Researcher: The target is the rhodanese-related sulfurtransferase from Owenweeksia hongkongensis: MFRLTKNKITLKIYNMKKLVYLMFPMLVFMASCGAQSTGDKDVTVAEAREMIKDDKVVIIDVRTPEEYEKGHLEGATLINFFGDDFDQKIAELPKDQEYLVYCHSGNRSGKAVKKMEEAGFTNTHNMTGGWSSWSAEVESKK

The starting nanobody, numbered sequentially, is: QVQLQESGGGLVQAGGSLRLSCAASGNILSNSDVGWYRQAPGKEREFVAAIYSGGDTYYADSVKGRFTISRDNAKNTVYLQMNSLKPEDTAVYYCASLDDGYWGQGTQVTVSS

Computed backbone of the complex, before any changes:
């Protein structure tokens, strides 16, 4: 009686672990297939420079008009994050387009990307370091 | 609950100086982009100065060389030192958290000739 109980317990534990291992990869795979978090990630200035070589990327400057006038990325569209009409202007944009979003430091543009994601945009990128890092790289190449 | 509050306004003779302060009850002014704006009677609100999270600054041409923006992170306070004041500097001055879209209530600066 006692010998059978130990062997049965060991075999039962082994079989349950094998079943969990087999089902665990399938659950992780299904969860990975269900995760559609693509394209909405931060990019560096270096990555942004490569991205904008393709004409399909839309560049959004979310700074103030005064900041934009002083200098901005070529081809950037100004949508002031501090403006009363920010949400309206974002709602007018195609949601399936690829966007590069930047501000001076990355803070406003991080919040702007979050609002765009909540509004159903699927391919938006915050440029970390913003205009500050972008313009500093240009100056260092002189 | 976070609130922006300006202080340090008042009446001053032309050529004088004032220091404005912008304080918050939270840490929203530390490591953030902060601006000063002003509005004279019957005019649109206009940009004065900004200090960015990295410590770099930007000034309107009309105040460059006379005004200095600075930050004290330990006090969670942004300052606007205004020197060589002119009657055209007369306005209500507002601080703004550019990161969060908050305005202060404003402080009156009046420069007499």
């Amino acid at each position: 009686m006692f010998r059978l109980t130990k062997n049965k317990i060991t075999l039962k534990i082994y079989n349950m672990k094998k079943l969990v291992y087999l089902m665990f990869p399938m659950l992780v795979f299904m969860a990975s297939c269900g995760a559609q978090s693509t394209g909405d990630k931060d990019v560096t200035v270096a990555e942004a420079r490569e991205m904008i070589k393709d004409d399909k990327v839309v560049i959004i400057d979310v700074r103030t008009p005064e900041e934009y006038e002083k200098g901005h990325l070529e081809g950037a569209t100004l949508i002031n994050f501090f403006g009363d009409d920010f949400d309206q202007k974002i709602a007018e944009l195609p949601k399936d387009q690829e966007y590069l979003v930047y501000c001076h430091s990355g803070n406003r543009s991080g919040k702007a990307v979050k609002k765009m994601e909540e509004a159903g945009f699927t391919n938006t990128h915050n440029m970390t370091g913003g205009w500050s890092s972008w313009s500093a790289e240009v100056e260092s190449k002189k | 609950q976070v609130q922006l509050q300006e202080s340090g306004g008042g009446l001053v003779q032309a050529g004088g100086s004032l220091r404005l302060s912008c304080a918050a009850s939270g840490n929203i002014l530390s490591n953030s982009d902060v601006g000063w704006y002003r509005q004279a009677p019957g005019k649109e609100r206009e940009f004065v100065a900004a200090i960015y999270s990295g410590g770099d600054t930007y000034y309107a041409d009309s105040v460059k060389g006379r005004f200095t923006i600075s930050r004290d992170n330990a006090k969670n306070t942004v300052y606007l030192q205004m020197n060589s004041l002119k009657p055209e500097d007369t306005a209500v001055y507002y601080c703004a958290s550019l990161d969060d879209g908050y305005w202060g209530q404003g402080t009156q600066v009046t420069v007499s000739s």

Modeller: Every structure and change in binding here is computed, and none is measured.

Researcher: Does p.Asp100Glu in CDR3 give the binder better affinity than the starting design has?

Modeller: No, about equal predicted affinity. Both acids form a salt bridge with target Lys111, so the extra length seems to add nothing. The starting design remains the current lead.

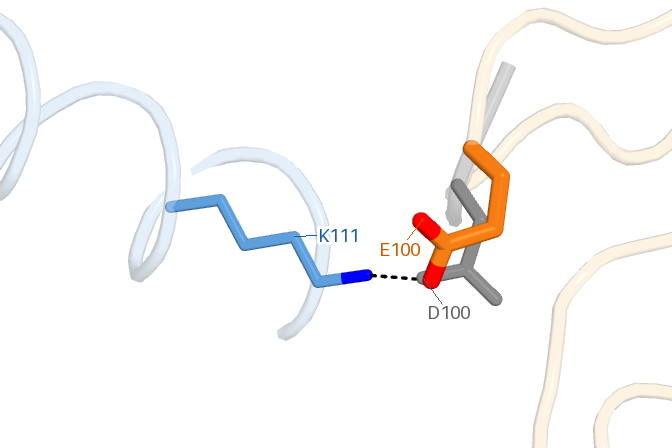
Binder p.Asp100Glu beside Lys111, with the old side chain gray, the new one orange and target residues blue. Dashes in these pictures mark polar contacts in a single prediction; only those that persist from model to model count as bonds in the text.

Researcher: Would p.Ser32Val in CDR1 with p.Ser97Arg in CDR3 be a step backward?

Modeller: Yes, predicted binding worsens sharply. Binder Ser32 only grazes target Asn107, and Ser97 grazes target Phe82. The variant has no reliable modelled placement, and this round cannot separate the replacements.

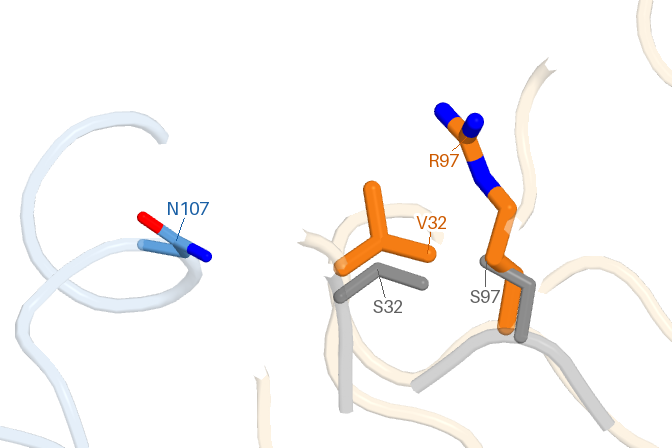
Binder p.Ser32Val and p.Ser97Arg, with target Asn107.

Researcher: Verdict on p.Ser97Arg alone?

Modeller: Strongly detrimental in the prediction, again without a dependable pose. Arginine is therefore enough to cause such a drop. The serine's faint contact does not explain it, though a long, charged side chain might disturb the loop.

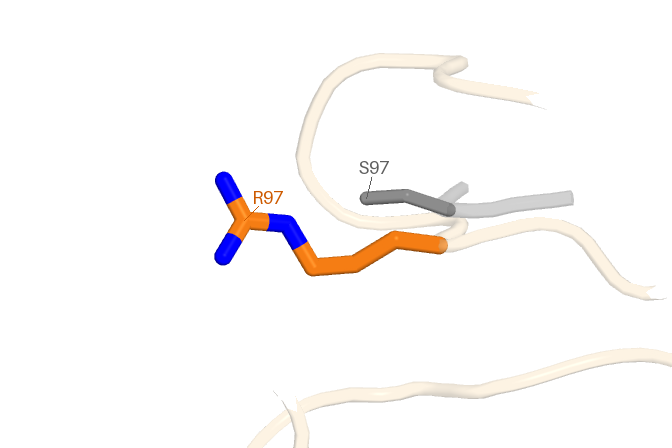
Binder p.Ser97Arg, with no target residue close enough to draw.

Researcher: Does p.Leu98Trp in CDR3 improve affinity over the current lead?

Modeller: Yes, far better predicted affinity. The leucine rests against target Phe82 and Arg108, while tryptophan keeps both and also reaches Thr64 and Glu67. Its broad ring probably fills the space better, and suits aromatic and arginine neighbours. Binder Asp33 loses its hydrogen bond to target Ser105, and binder Asp56 and Asp99 lose packing against target His104 and Asn107 respectively, but the gain apparently outweighs this. This becomes the current lead.

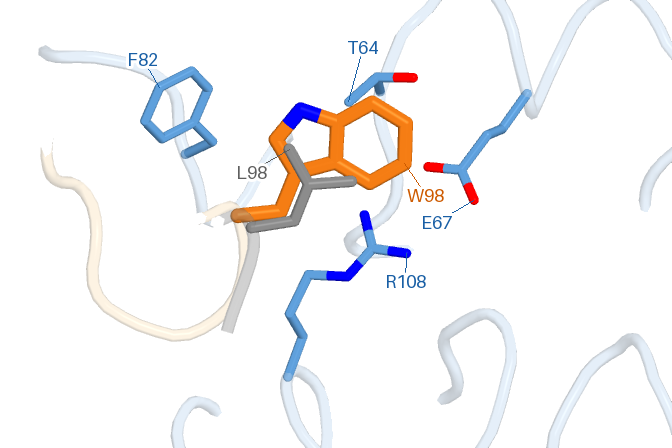
Binder p.Leu98Trp among target Thr64, Glu67, Phe82 and Arg108.

Researcher: Would p.Ala96Trp, in the same loop, set the binder back?

Modeller: Yes, predicted binding falls steeply. Alanine already sits against target Phe82, and with tryptophan the complex cannot be placed with confidence. There is probably no room for so large a ring.

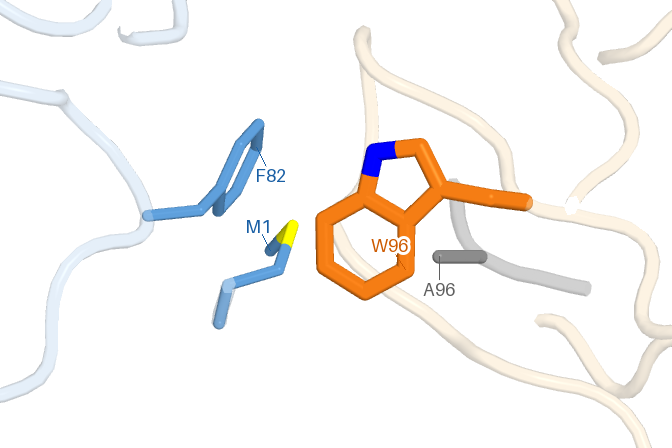
Binder p.Ala96Trp with target Met1 and Phe82.

Researcher: Verdict on p.Asp100Arg with p.Gly101Tyr, both in CDR3?

Modeller: Very detrimental, as modelled. Tyrosine lies against target Phe82, which glycine only skims, but arginine swaps the salt bridge to target Lys111 for a like-charge encounter. Binder Asp99 picks up a bridge to that lysine, while binder Tyr58 loses contact with target Glu66. Repulsion is a plausible cause, though neither replacement is tested alone.

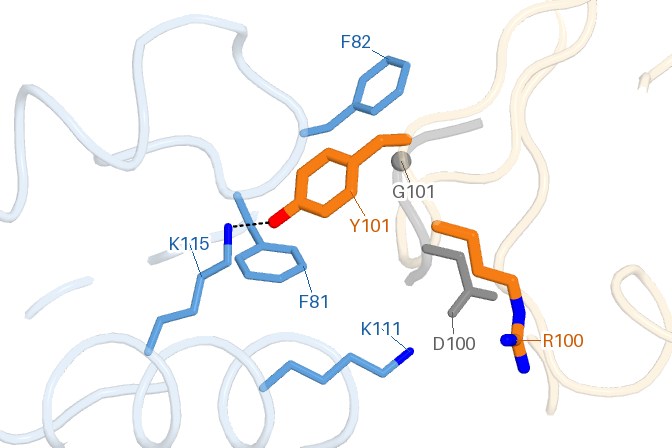
Binder p.Asp100Arg and p.Gly101Tyr with target Phe81, Phe82, Lys111 and Lys115.

Researcher: Does p.Tyr58Met in CDR2, together with p.Gly101Ser, raise affinity?

Modeller: Yes, better predicted affinity. Methionine keeps the tyrosine's contacts with target Glu66 and Lys70 and adds Glu67, perhaps because it can flex along their side chains. Serine settles against target Phe82 more fully than glycine, and binder framework Tyr37 now meets that ring too. The credit cannot be divided, and both replacements enter the current lead.

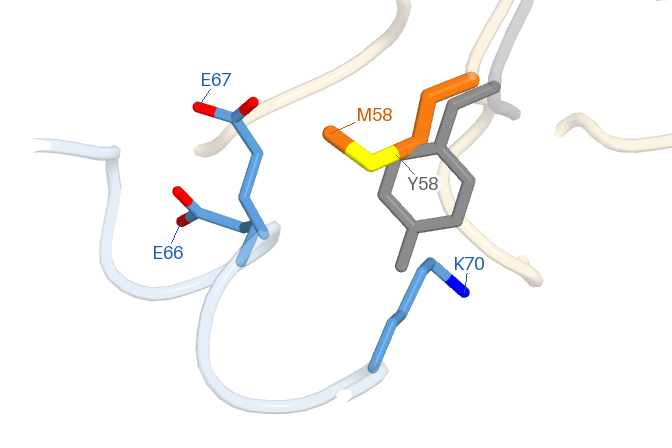
Binder p.Tyr58Met with target Glu66, Glu67 and Lys70.

Researcher: Would p.Ser53Tyr in CDR2 be a step backward?

Modeller: No, the prediction is more like standing still. Serine only brushes target Ser105, and tyrosine finds no lasting partner, so the added bulk seems to go unused. The current lead keeps serine.

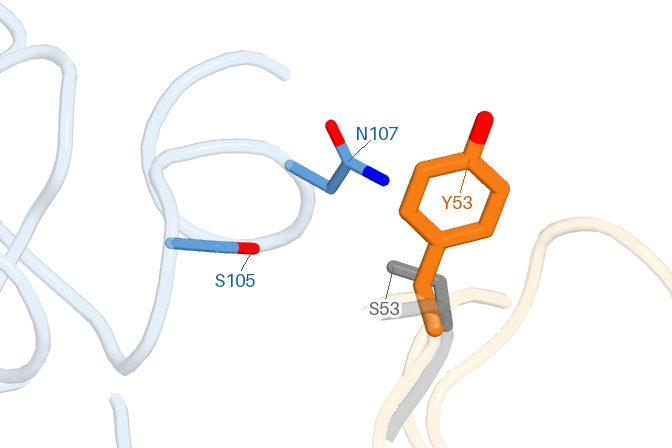
Binder p.Ser53Tyr near target Ser105 and Asn107.

Researcher: Verdict on p.Asp33Ser in CDR1 with p.Tyr52Trp in CDR2?

Modeller: Heavily detrimental by prediction. In the current lead, Asp33 forms a salt bridge with target Arg108, while Tyr52 hydrogen-bonds to target Glu67 and nestles against it and His104. The variant yields no trustworthy pose. The lost charge, the larger ring or both could be responsible.

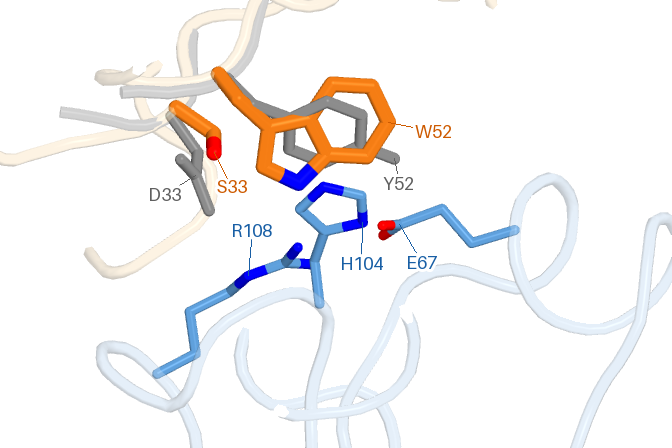
Binder p.Asp33Ser and p.Tyr52Trp laid onto the earlier design's pose, with target Glu67, His104 and Arg108.

Researcher: Does p.Ser101Lys give better affinity than the current lead has?

Modeller: Yes, the computed affinity is better. Serine contacts only target Phe82. Lysine lies along both Phe81 and Phe82 and hydrogen-bonds to the target backbone at Phe81 and Gly83. Its hydrocarbon stem suits the rings and its amino group suits backbone oxygens, which apparently outweighs the like charge of nearby target Lys115. This becomes the current lead.

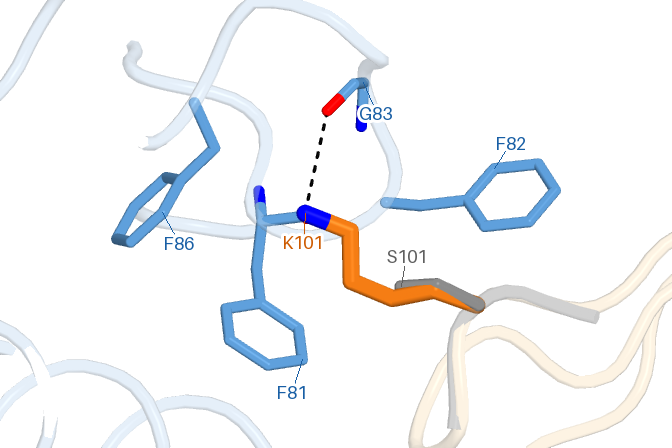
Binder p.Ser101Lys with target Phe81, Phe82, Gly83 and Phe86.

Researcher: Would p.Ser53Ala cost the binder anything?

Modeller: No, predicted binding holds about level. A faint touch on target Ser105 gives way to one on Asn107. As with tyrosine, this position seems to contribute little, and serine stays.

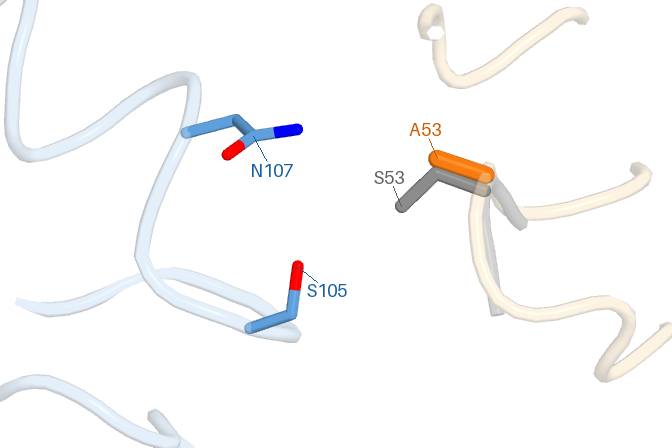
Binder p.Ser53Ala near target Ser105 and Asn107.

Researcher: Verdict on p.Tyr52His?

Modeller: Neutral in the model. Histidine keeps the hydrogen bond to target Glu67 and the contact with His104, though it loses the packing against Glu67, and binder Asp33 now sits near that like-charged residue. A smaller ring with a hydrogen-bond donor appears sufficient. The current lead retains tyrosine.

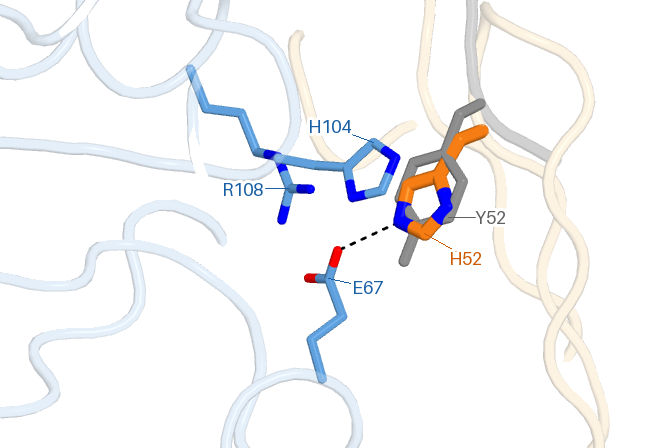
Binder p.Tyr52His with target Glu67, His104 and Arg108.

Researcher: Does p.Asp99Asn in CDR3 improve affinity?

Modeller: No, expected affinity is about equal. In the current lead, the aspartate has a salt bridge to target Arg108. Asparagine gives that up but hydrogen-bonds to and leans against target Asn107, and the backbone hydrogen bond to target Lys111 survives. The exchange looks even, and aspartate stays.

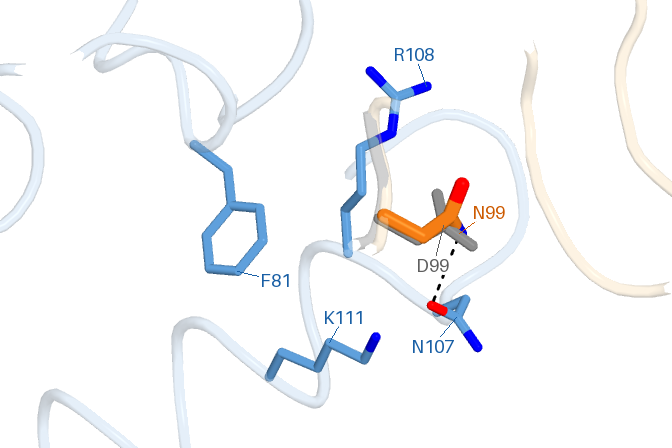
Binder p.Asp99Asn with target Phe81, Asn107, Arg108 and Lys111.

Researcher: Would p.Tyr52Arg be a step backward?

Modeller: Yes, a large one in predicted binding. Arginine might in principle pair with target Glu67, yet no convincing pose emerges. Since tyrosine and histidine both serve, I infer that the spot beside target His104 prefers a ring to a long, positive chain.

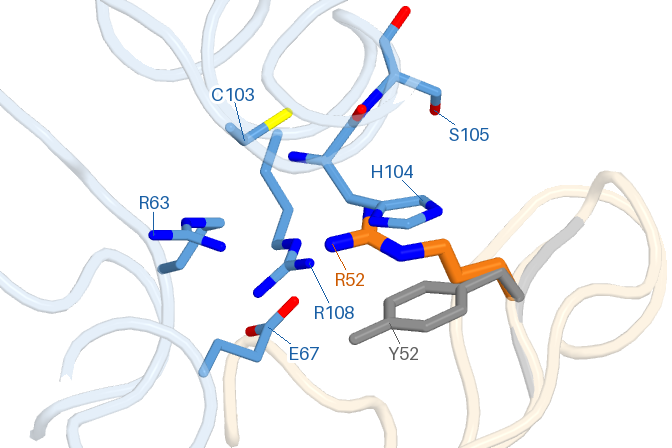
Binder p.Tyr52Arg laid onto the earlier design's pose, with target Arg63, Glu67, His104 and Arg108 among its neighbours.

Researcher: Verdict on p.Asn31Leu in CDR1 with p.Met58Glu?

Modeller: Detrimental, by the prediction. Asparagine grazes target Asn107, and leucine holds no steady contact. Methionine in the current lead lies against target Glu67 and Lys70, whereas glutamate hardly reaches Lys70. New hydrogen bonds, from binder Ser32 to target Asn107 and from the binder's Tyr59 backbone to Lys70, do not compensate. An acid may be unwelcome beside the target's glutamates, but this pair cannot establish that.

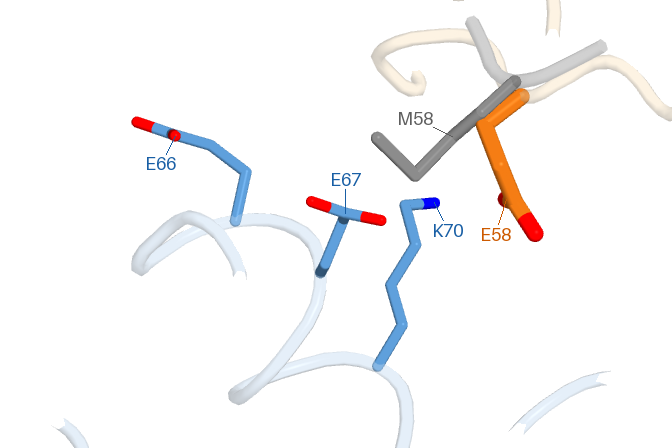
Binder p.Met58Glu with target Glu66, Glu67 and Lys70.

Researcher: Does p.Asn31Glu with p.Asp100Ser beat the current lead on affinity?

Modeller: No, modelled affinity is about the same. Binder position 31 still just skims target Asn107, and serine reduces the salt bridge with target Lys111 to a slight touch. That bridge seems dispensable, unless the other replacement masks its loss. Neither is kept.

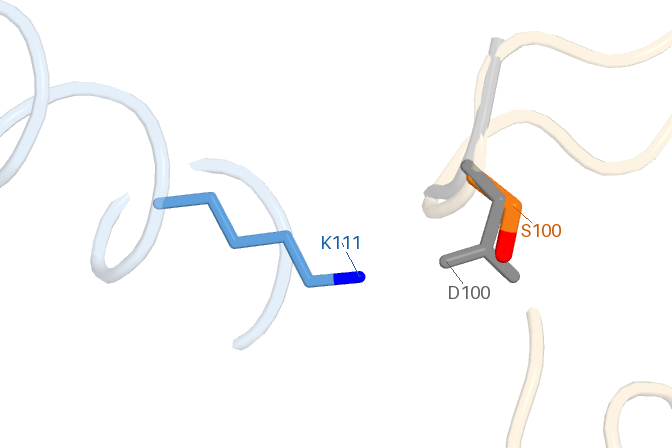
Binder p.Asp100Ser beside target Lys111.

Researcher: Would p.Tyr52Asn with p.Asp99Tyr set the binder back?

Modeller: Yes, predicted binding worsens greatly. The pair removes the ring facing target Glu67 and His104 and puts bulk where aspartate bridges to target Arg108. Either could be at fault, and without a credible pose the new contacts are unknown.

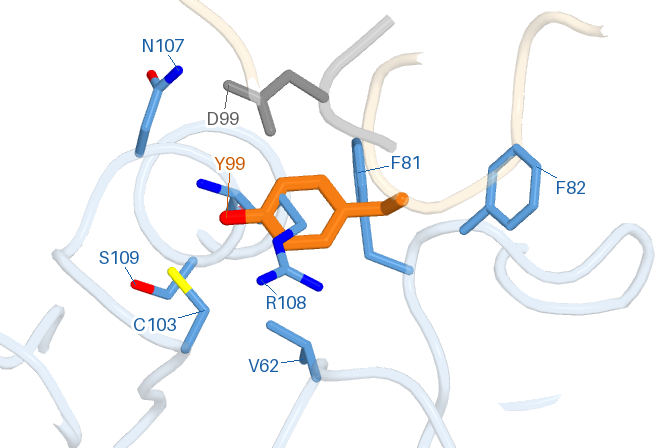
Binder p.Asp99Tyr laid onto the earlier design's pose, with target Phe81, Phe82, Asn107 and Arg108 among its neighbours.

Researcher: Which design comes out best overall?

Modeller: The one carrying p.Tyr58Met, p.Leu98Trp and p.Gly101Lys, the last reached by way of serine. It is predicted to bind far better than the start, with a confidently modelled interface.

Its sequence is: QVQLQESGGGLVQAGGSLRLSCAASGNILSNSDVGWYRQAPGKEREFVAAIYSGGDTMYADSVKGRFTISRDNAKNTVYLQMNSLKPEDTAVYYCASWDDKYWGQGTQVTVSS

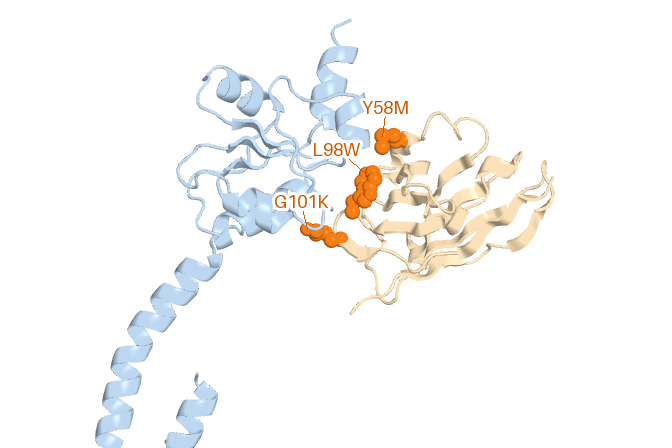
The final complex, with the target pale blue, the binder pale orange and side chains that differ from the start as orange spheres.

Researcher: What does this target want from a binder?

Modeller: The predictions favor close packing around target Phe82. Binder Trp98 supplies a broad ring spanning it, Thr64, Glu67 and Arg108, while Lys101 supplies a long stem and a donor for the neighbouring target backbone. A small Ala96 and framework Trp103 complete that patch.

Near target Glu67 and His104, they favor a hydrogen-bonding ring at binder position 52, either tyrosine or histidine, with Asp56 bonding to His104. Binder Phe47 covers target Glu66, and the flexible, uncharged Met58 meets Glu67 and Lys70, though its benefit appears only in a pair.

Binder Asp33, Asp99 and Asp100 complement target Arg108 and Lys111, but position 99 accepts asparagine and position 100 appears to accept serine. Positions 31 and 53 seem to offer little.

The predictions argue against tryptophan at binder position 96 and arginine at 52 or 97. On the weaker evidence of paired replacements, they also discourage arginine at 100, glutamate at 58, and changing Tyr52 together with Asp33 or Asp99.